Q: What are the target and the starting binder?

A: The target is a DUF4268 domain-containing protein from Chryseobacterium, possibly just one domain of it: MMNINPYRLFYTFTKIEKMDSAFYLNEFRLAAGEIPKEKLDKDHLNLSIDTVLESVALKMYKSEWYGDAELPKEASGRIFFSIWVNEKTIEEGRIYYNIHALKLRELKRYKIASKDFAKNFRNEFLKHQKEWPNVSVNFGPLTLMEGWIELKNDFIQEDVYNLAQKFLKINSIIDKVLEKYKKQ

The starting design is a 65-residue minibinder: MTQLEQTIQAHEILTAAHERFVRQLEKVKASGGGSPAELARLKKAADDLAFAKEVFEDHLEELLK

Folding the sequences together gives this model.
Amino acid sequence: MMNINPYRLFYTFTKIEKMDSAFYLNEFRLAAGEIPKEKLDKDHLNLSIDTVLESVALKMYKSEWYGDAELPKEASGRIFFSIWVNEKTIEEGRIYYNIHALKLRELKRYKIASKDFAKNFRNEFLKHQKEWPNVSVNFGPLTLMEGWIELKNDFIQEDVYNLAQKFLKINSIIDKVLEKYKKQ
Amino acid sequence: MTQLEQTIQAHEILTAAHERFVRQLEKVKASGGGSPAELARLKKAADDLAFAKEVFEDHLEELLK
């Protein structure tokens, strides 16, 4: 009978998963670095890559989608795109993505009911929905859409880059829907 | 997923963020005011808590409408 050390095999898998914040931060940062600055600047988009709530996240947003400058940056996000992983999603073998719409009533230039905003966004998003892998809009109004892709360790940079490019294609939907709520 | 389920999930995330903040604050207290690295981790935990609080409050407001 072959002697196989079960602790070595288990430890190897566990070690890879448990070492992962620095690895995923680096992969996400390298993916974001491939996005042409011209494309981001054209649409006034900002990127941040950091940890948040024990997750590694790439966030994409415009200053106009954030609340009052007097708020702490971490509490001022109202609309942003996210691509993210954490220990649970890595165990599932998935990278998740979504669009958040939080406390929209606090966007001073607008008068927004969140349910109505979500409905209008989803109407505009419908023609794009087939292009988004495993996406759902079956949430309350604060998660406009969410989906996932398979986590493939050798393809994280390419896959995150491609998701970010998909968000670049649709960022104007947010602005189009916001225009319906502008205060006079 | 229902608004109730989302609100409960947001509350669980808030509770966990608060517990992480408390643990980091205790480390800073134990070190007599904290190294720059410890204070940076405290700031991170505080930022996470602020975000989780924003999310939970919004879900709760939607639930109570």

Q: Where do they meet?

A: The binder's two helices, chiefly the second, face a site built from target strands, loops and helices. It offers hydrophobic groups such as V52, L53, F80, L102, F139 and L142, acidic D50, E54 and E74, and basic K103 and R105. Every structure here is modeled, and every statement about binding is a prediction drawn from the modeled interface, not a measurement.

Q: What does the mutation Q6N do in the first round?

A: It is predicted to be neutral, so the parent sequence, the best design so far, stays. Binder Q6, in helix 1, only grazes target F139 and G140, and the shorter asparagine makes no lasting contact. There is probably little to lose here.

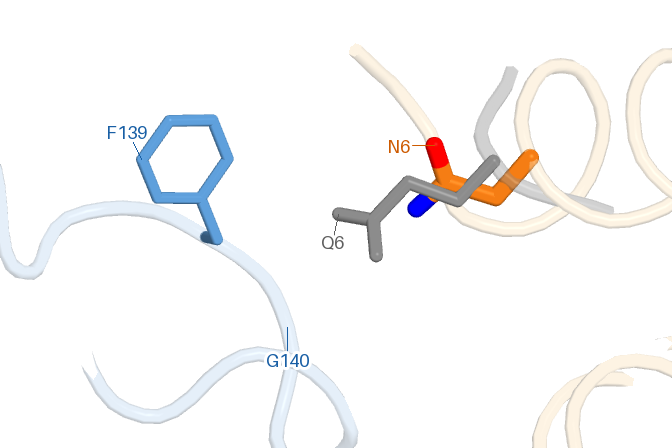
Close-up of Q6N with target F139 and G140, showing the old side chain in gray, the new one in orange and target residues in blue. Throughout, dashed lines are the polar contacts of just the one model drawn; a bond that most other predictions lack is treated as absent in the text.

Q: And L14F, also in helix 1?

A: It is expected to enhance affinity and joins the parent sequence. Neither leucine nor phenylalanine steadily touches the target, so direct contact does not explain the gain. Binder A52 newly rests against target L53, perhaps because the larger ring adjusts how the binder's helices sit together.

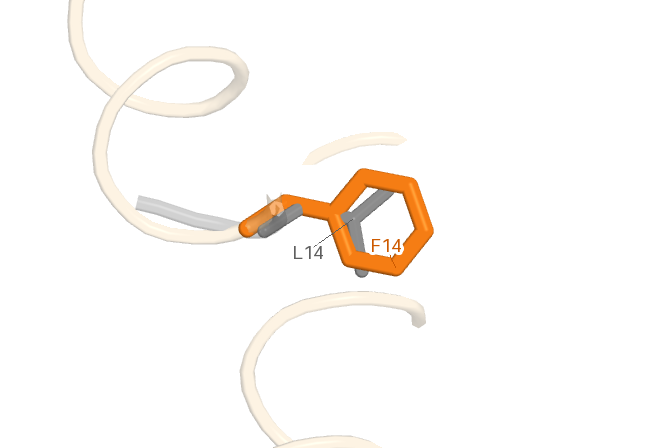
Close-up of L14F, with no target residue near enough to be drawn.

Q: What about F51W, in helix 2?

A: Predicted affinity increases, and the mutation is kept. Phenylalanine lies against target V52, L53, E74 and F80, while tryptophan settles against F80 and L102. The broader ring may fill this hydrophobic patch better, enough to offset losses elsewhere, including the salt bridge from binder K44 to target D50.

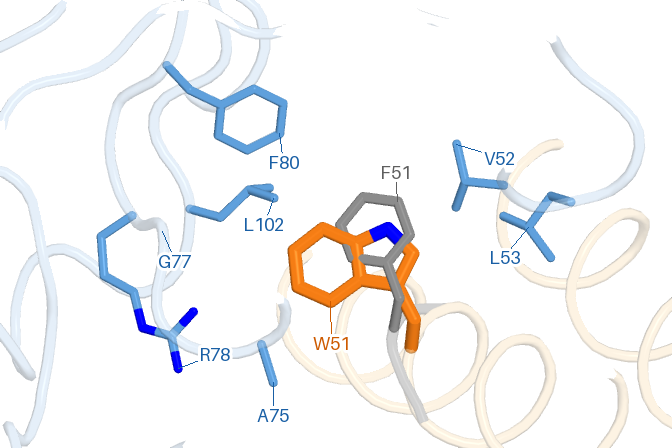
Close-up of F51W with target V52, L53, A75, G77, R78, F80 and L102.

Q: How does M1F fare, at the binder's N-terminus?

A: It scores below the parent sequence and is dropped. Both residues touch target F139 and form a backbone-to-backbone hydrogen bond with target N138, so the contacts leave the decline unexplained.

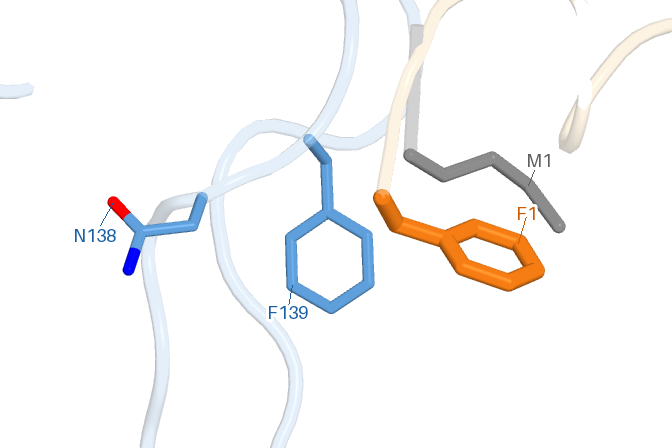
Close-up of M1F with target N138 and F139.

Q: What happens with Q6E/A45L/E54S/H59Y?

A: The combination is predicted to be beneficial and becomes the parent sequence. Binder Y59 keeps histidine's contact with target L142 and adds a hydrogen bond to target T143. Binder Q6 by now reaches the target, and E6 retains its contact with F139 and hydrogen bond to the G140 backbone, though not its bond to T143.

Binder S54 hydrogen-bonds to target K103 in place of a salt bridge, and binder L45 merely brushes target E54. The mutations arrive together, so none can claim the credit alone.

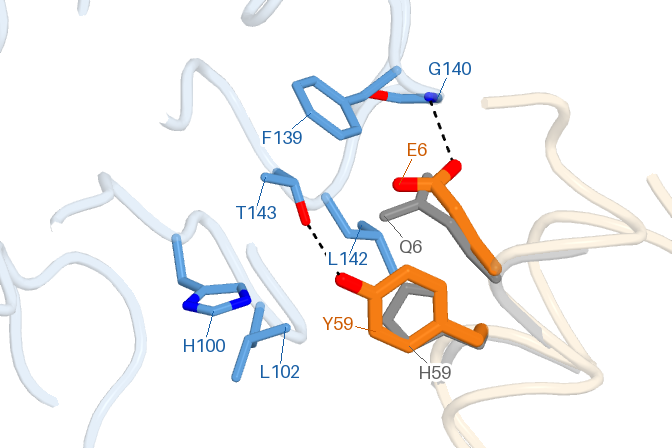
Close-up of Q6E and H59Y with target H100, L102, F139, G140, L142 and T143.

Q: What does D58R do, in helix 2?

A: Predicted affinity decreases sharply, and the parent sequence stands. Binder D58 forms a salt bridge with target R105, hydrogen-bonds to the K103 backbone and lies against K103 and L142. The variant cannot be placed on the target with confidence. A long, positive side chain plausibly clashes with this basic patch in both size and charge.

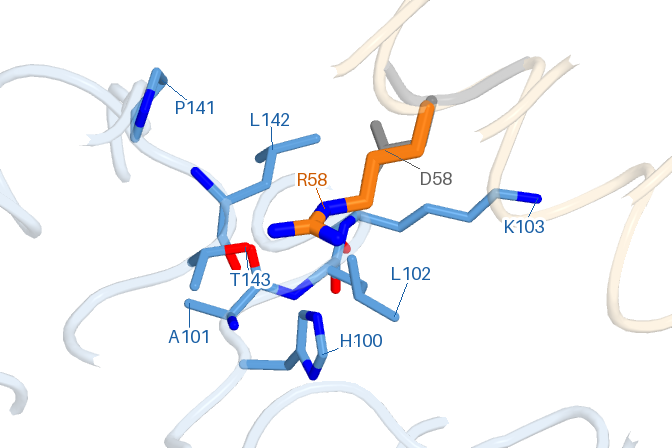
Close-up of D58R laid onto the earlier design's pose, with target H100, A101, L102, K103, P141, L142 and T143.

Q: And R20L/D48V/W51S/E62S?

A: It comes out far behind in the prediction and is discarded. The binder shifts, and its L20 meets target F13 instead of forming a salt bridge with target E54. Binder V48 still touches target L53 but cannot hydrogen-bond to its backbone as aspartate does.

Binder S51 keeps only target E74, giving up A75, F80 and L102, while binder S62 holds target L142 but loses P141. Lost packing and polar anchors probably share the blame.

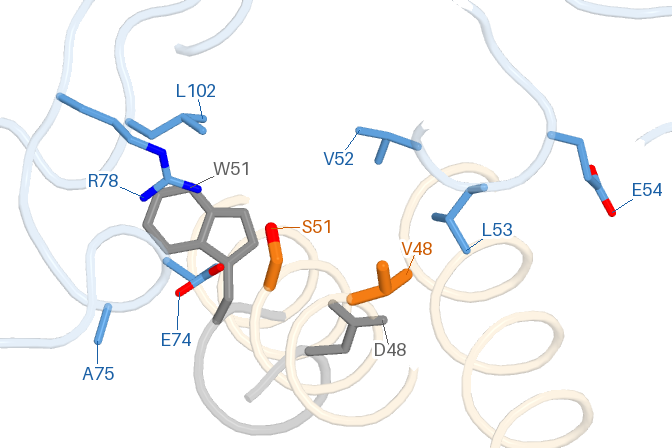
Close-up of W51S and D48V with target V52, L53, E54, E74, A75, R78 and L102.

Q: What about E6M on its own?

A: It is expected to reduce affinity greatly and is not kept. Methionine still lies against target F139, but the hydrogen bond to the G140 backbone disappears, as do contacts from binder Q3 to target P141 and binder E62 to target L142. In this parent sequence, glutamate's polar tip may help seat the binder against that loop.

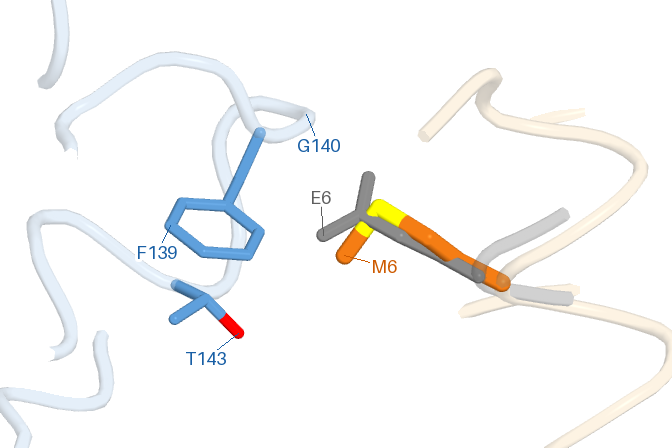
Close-up of E6M with target F139, G140 and T143.

Q: How does E6R/D48G/D58P/Y59I do?

A: It scores far below the parent sequence, which stays. No reliable binding pose emerges, so the new contacts are unknown. The mutations remove the binder side chains that hydrogen-bond to target G140, L53, K103 and T143. Glycine and proline also tend to destabilize helices, so helix 2 itself may suffer.

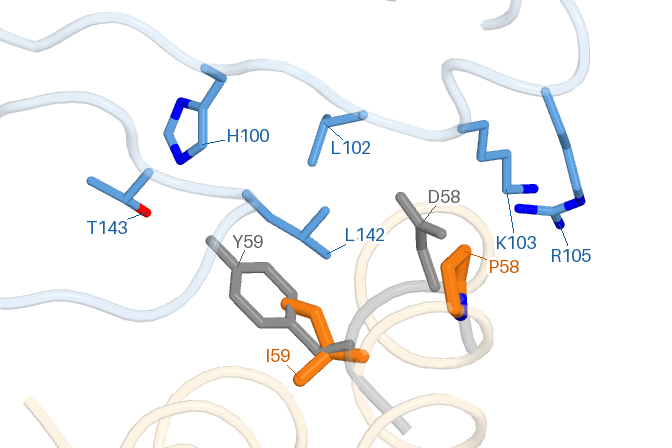
Close-up of D58P and Y59I laid onto the earlier design's pose, with target H100, L102, K103, R105, L142 and T143.

Q: What comes of R20K/D48V/W51R/E61Y?

A: The set is predicted to be strongly deleterious and is left behind. Binder K20 preserves the salt bridge with target E54, but binder V48 loses the hydrogen bond to the target L53 backbone. Binder Y61 merely rests against target R105, where glutamate pairs with its charge.

Binder R51 hydrogen-bonds to the target E74 backbone, but abandons F80 and L102 and brings its positive charge near target K59. That looks like a poor trade, though this round cannot isolate it.

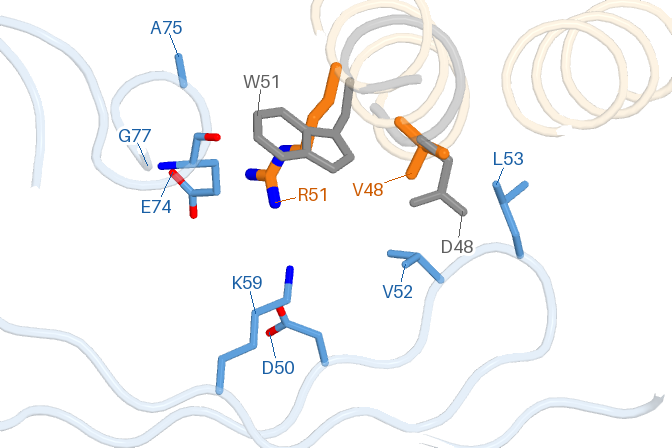
Close-up of W51R and D48V with target D50, V52, L53, K59, E74, A75 and G77.

Q: And E6D/I13T/D58G/E61D?

A: Predicted affinity decreases steeply, so the parent sequence is unchanged. Binder T13 still touches target L53, and binder D61 still pairs with target R105. However, binder G58 loses aspartate's salt bridge and hydrogen bond, and binder D6, M1 and Q3 let go of the target loop from N138 to P141. New salt bridges, from binder K44 to target D50 and binder E57 to target K103, apparently cannot compensate.

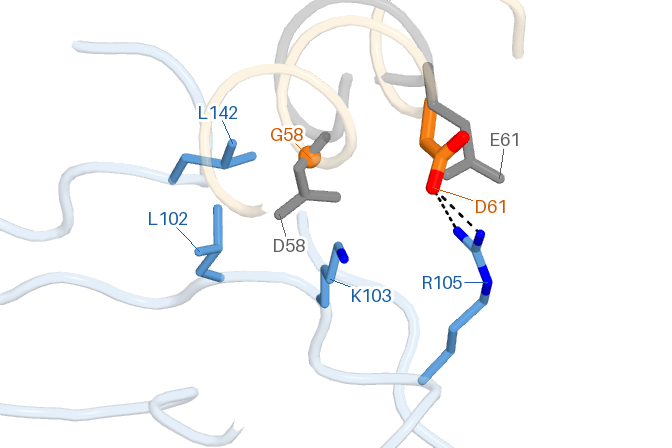
Close-up of D58G and E61D with target L102, K103, R105 and L142.

Q: What does E6D do alone?

A: It comes out behind in the prediction and is set aside. Aspartate keeps glutamate's contact with target F139 and bond to the G140 backbone. Yet binder M1 loses target N138 and F139, with binder T2 now touching F139, and binder R20 loses its salt bridge to target E54. The shorter side chain may hold on only by displacing helix 1.

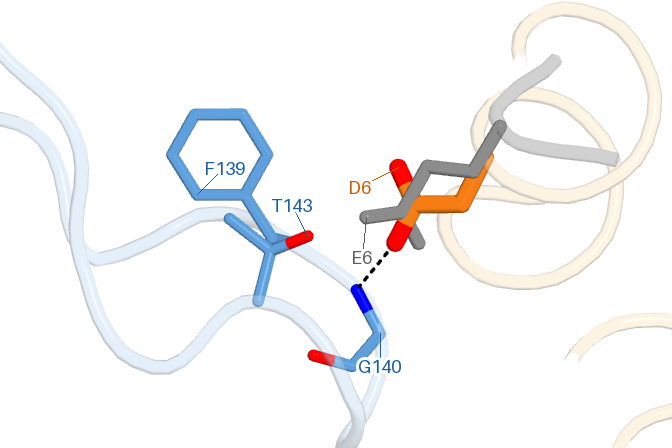
Close-up of E6D with target F139, G140 and T143.

Q: What about the binder mutation S54A?

A: It is predicted to be neutral, and serine stays. Alanine gives up the hydrogen bond to target K103 and touches target E74 instead, suggesting that the bond is dispensable or the new contact offsets it.

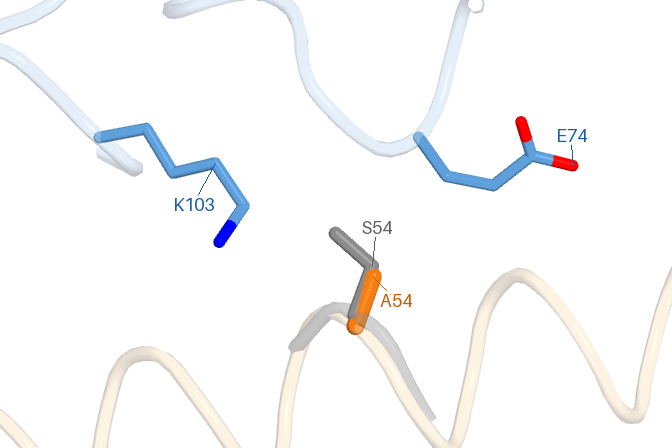
Close-up of S54A with target E74 and K103.

Q: How does M1E/I13E/R20L/S54W compare?

A: It is expected to reduce affinity and is not carried forward. Binder W54 spreads over target R78, L102 and K103, replacing serine's hydrogen bond. Meanwhile, binder E1 detaches from target N138 and F139, binder E13 sets a charge against hydrophobic target L53, and binder L20 touches target E54 without a salt bridge. These changes could mask any benefit from the tryptophan.

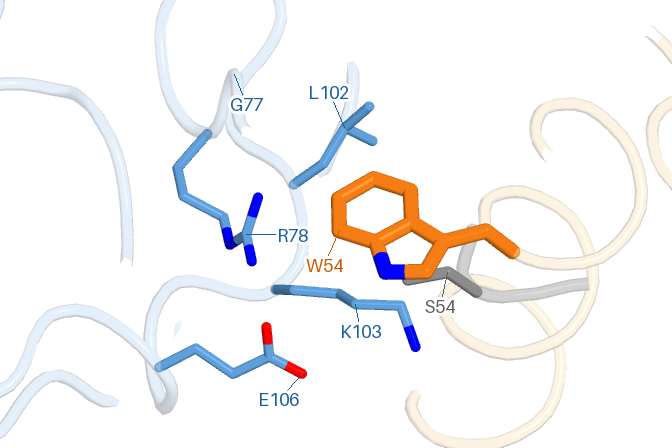
Close-up of S54W with target G77, R78, L102, K103 and E106.

Q: And R41K/W51E/D58S/E61V?

A: It scores below the parent sequence and is dropped. Binder E51 gains a salt bridge with target K59 but leaves F80 and L102. Binder S58 and V61 both lose salt bridges to target R105, while binder K41 gives up only a faint contact with target E54. The new charge pair seems not to repay the combined losses.

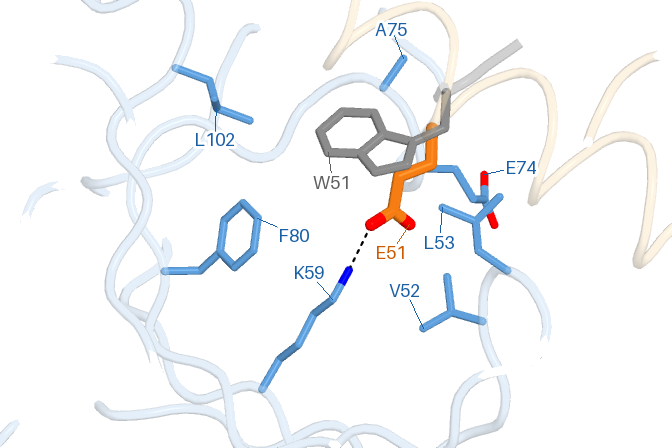
Close-up of W51E with target V52, L53, K59, E74, A75, F80 and L102.

Q: Which design is best overall?

A: The one carrying Q6E/L14F/A45L/F51W/E54S/H59Y. It comes out far ahead of the start in the prediction, with a confidently modeled interface.

Its sequence is: MTQLEETIQAHEIFTAAHERFVRQLEKVKASGGGSPAELARLKKLADDLAWAKSVFEDYLEELLK

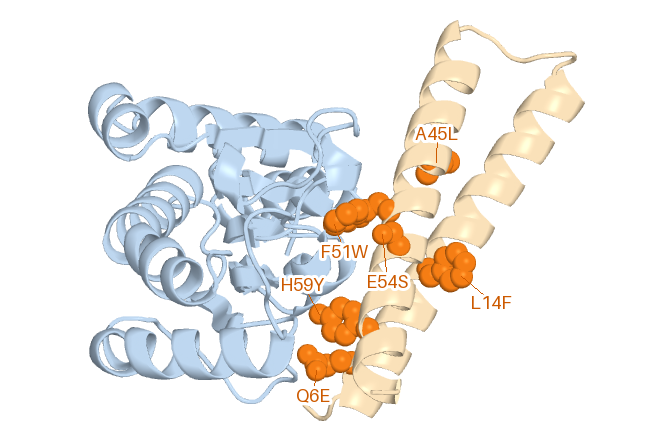
The whole final complex, with the target in pale blue, the binder in pale orange and side chains that differ from the start as orange spheres.

Q: What does this target want from a binder?

A: The predictions favor a large aromatic at binder position 51, with tryptophan against target F80 and L102, and aspartate at 58 beside target K103 and R105. In the best design's setting, they prefer glutamate at 6, by target F139 and G140, to methionine or aspartate. Phenylalanine is favored at 14, apparently indirectly, and methionine over phenylalanine at 1. Binder position 54 accepts serine or alanine.

Other preferences rest only on combined mutations. On the binder, these are hydrophobic I13 and hydrogen-bonding D48 at target L53, Y59 at target L142 and T143, and R20 and E61 pairing with target E54 and R105, respectively.

The predictions argue most directly against arginine at binder position 58. Less directly, they discourage small or charged residues at 51, and glycine or proline in place of the anchors on helix 2.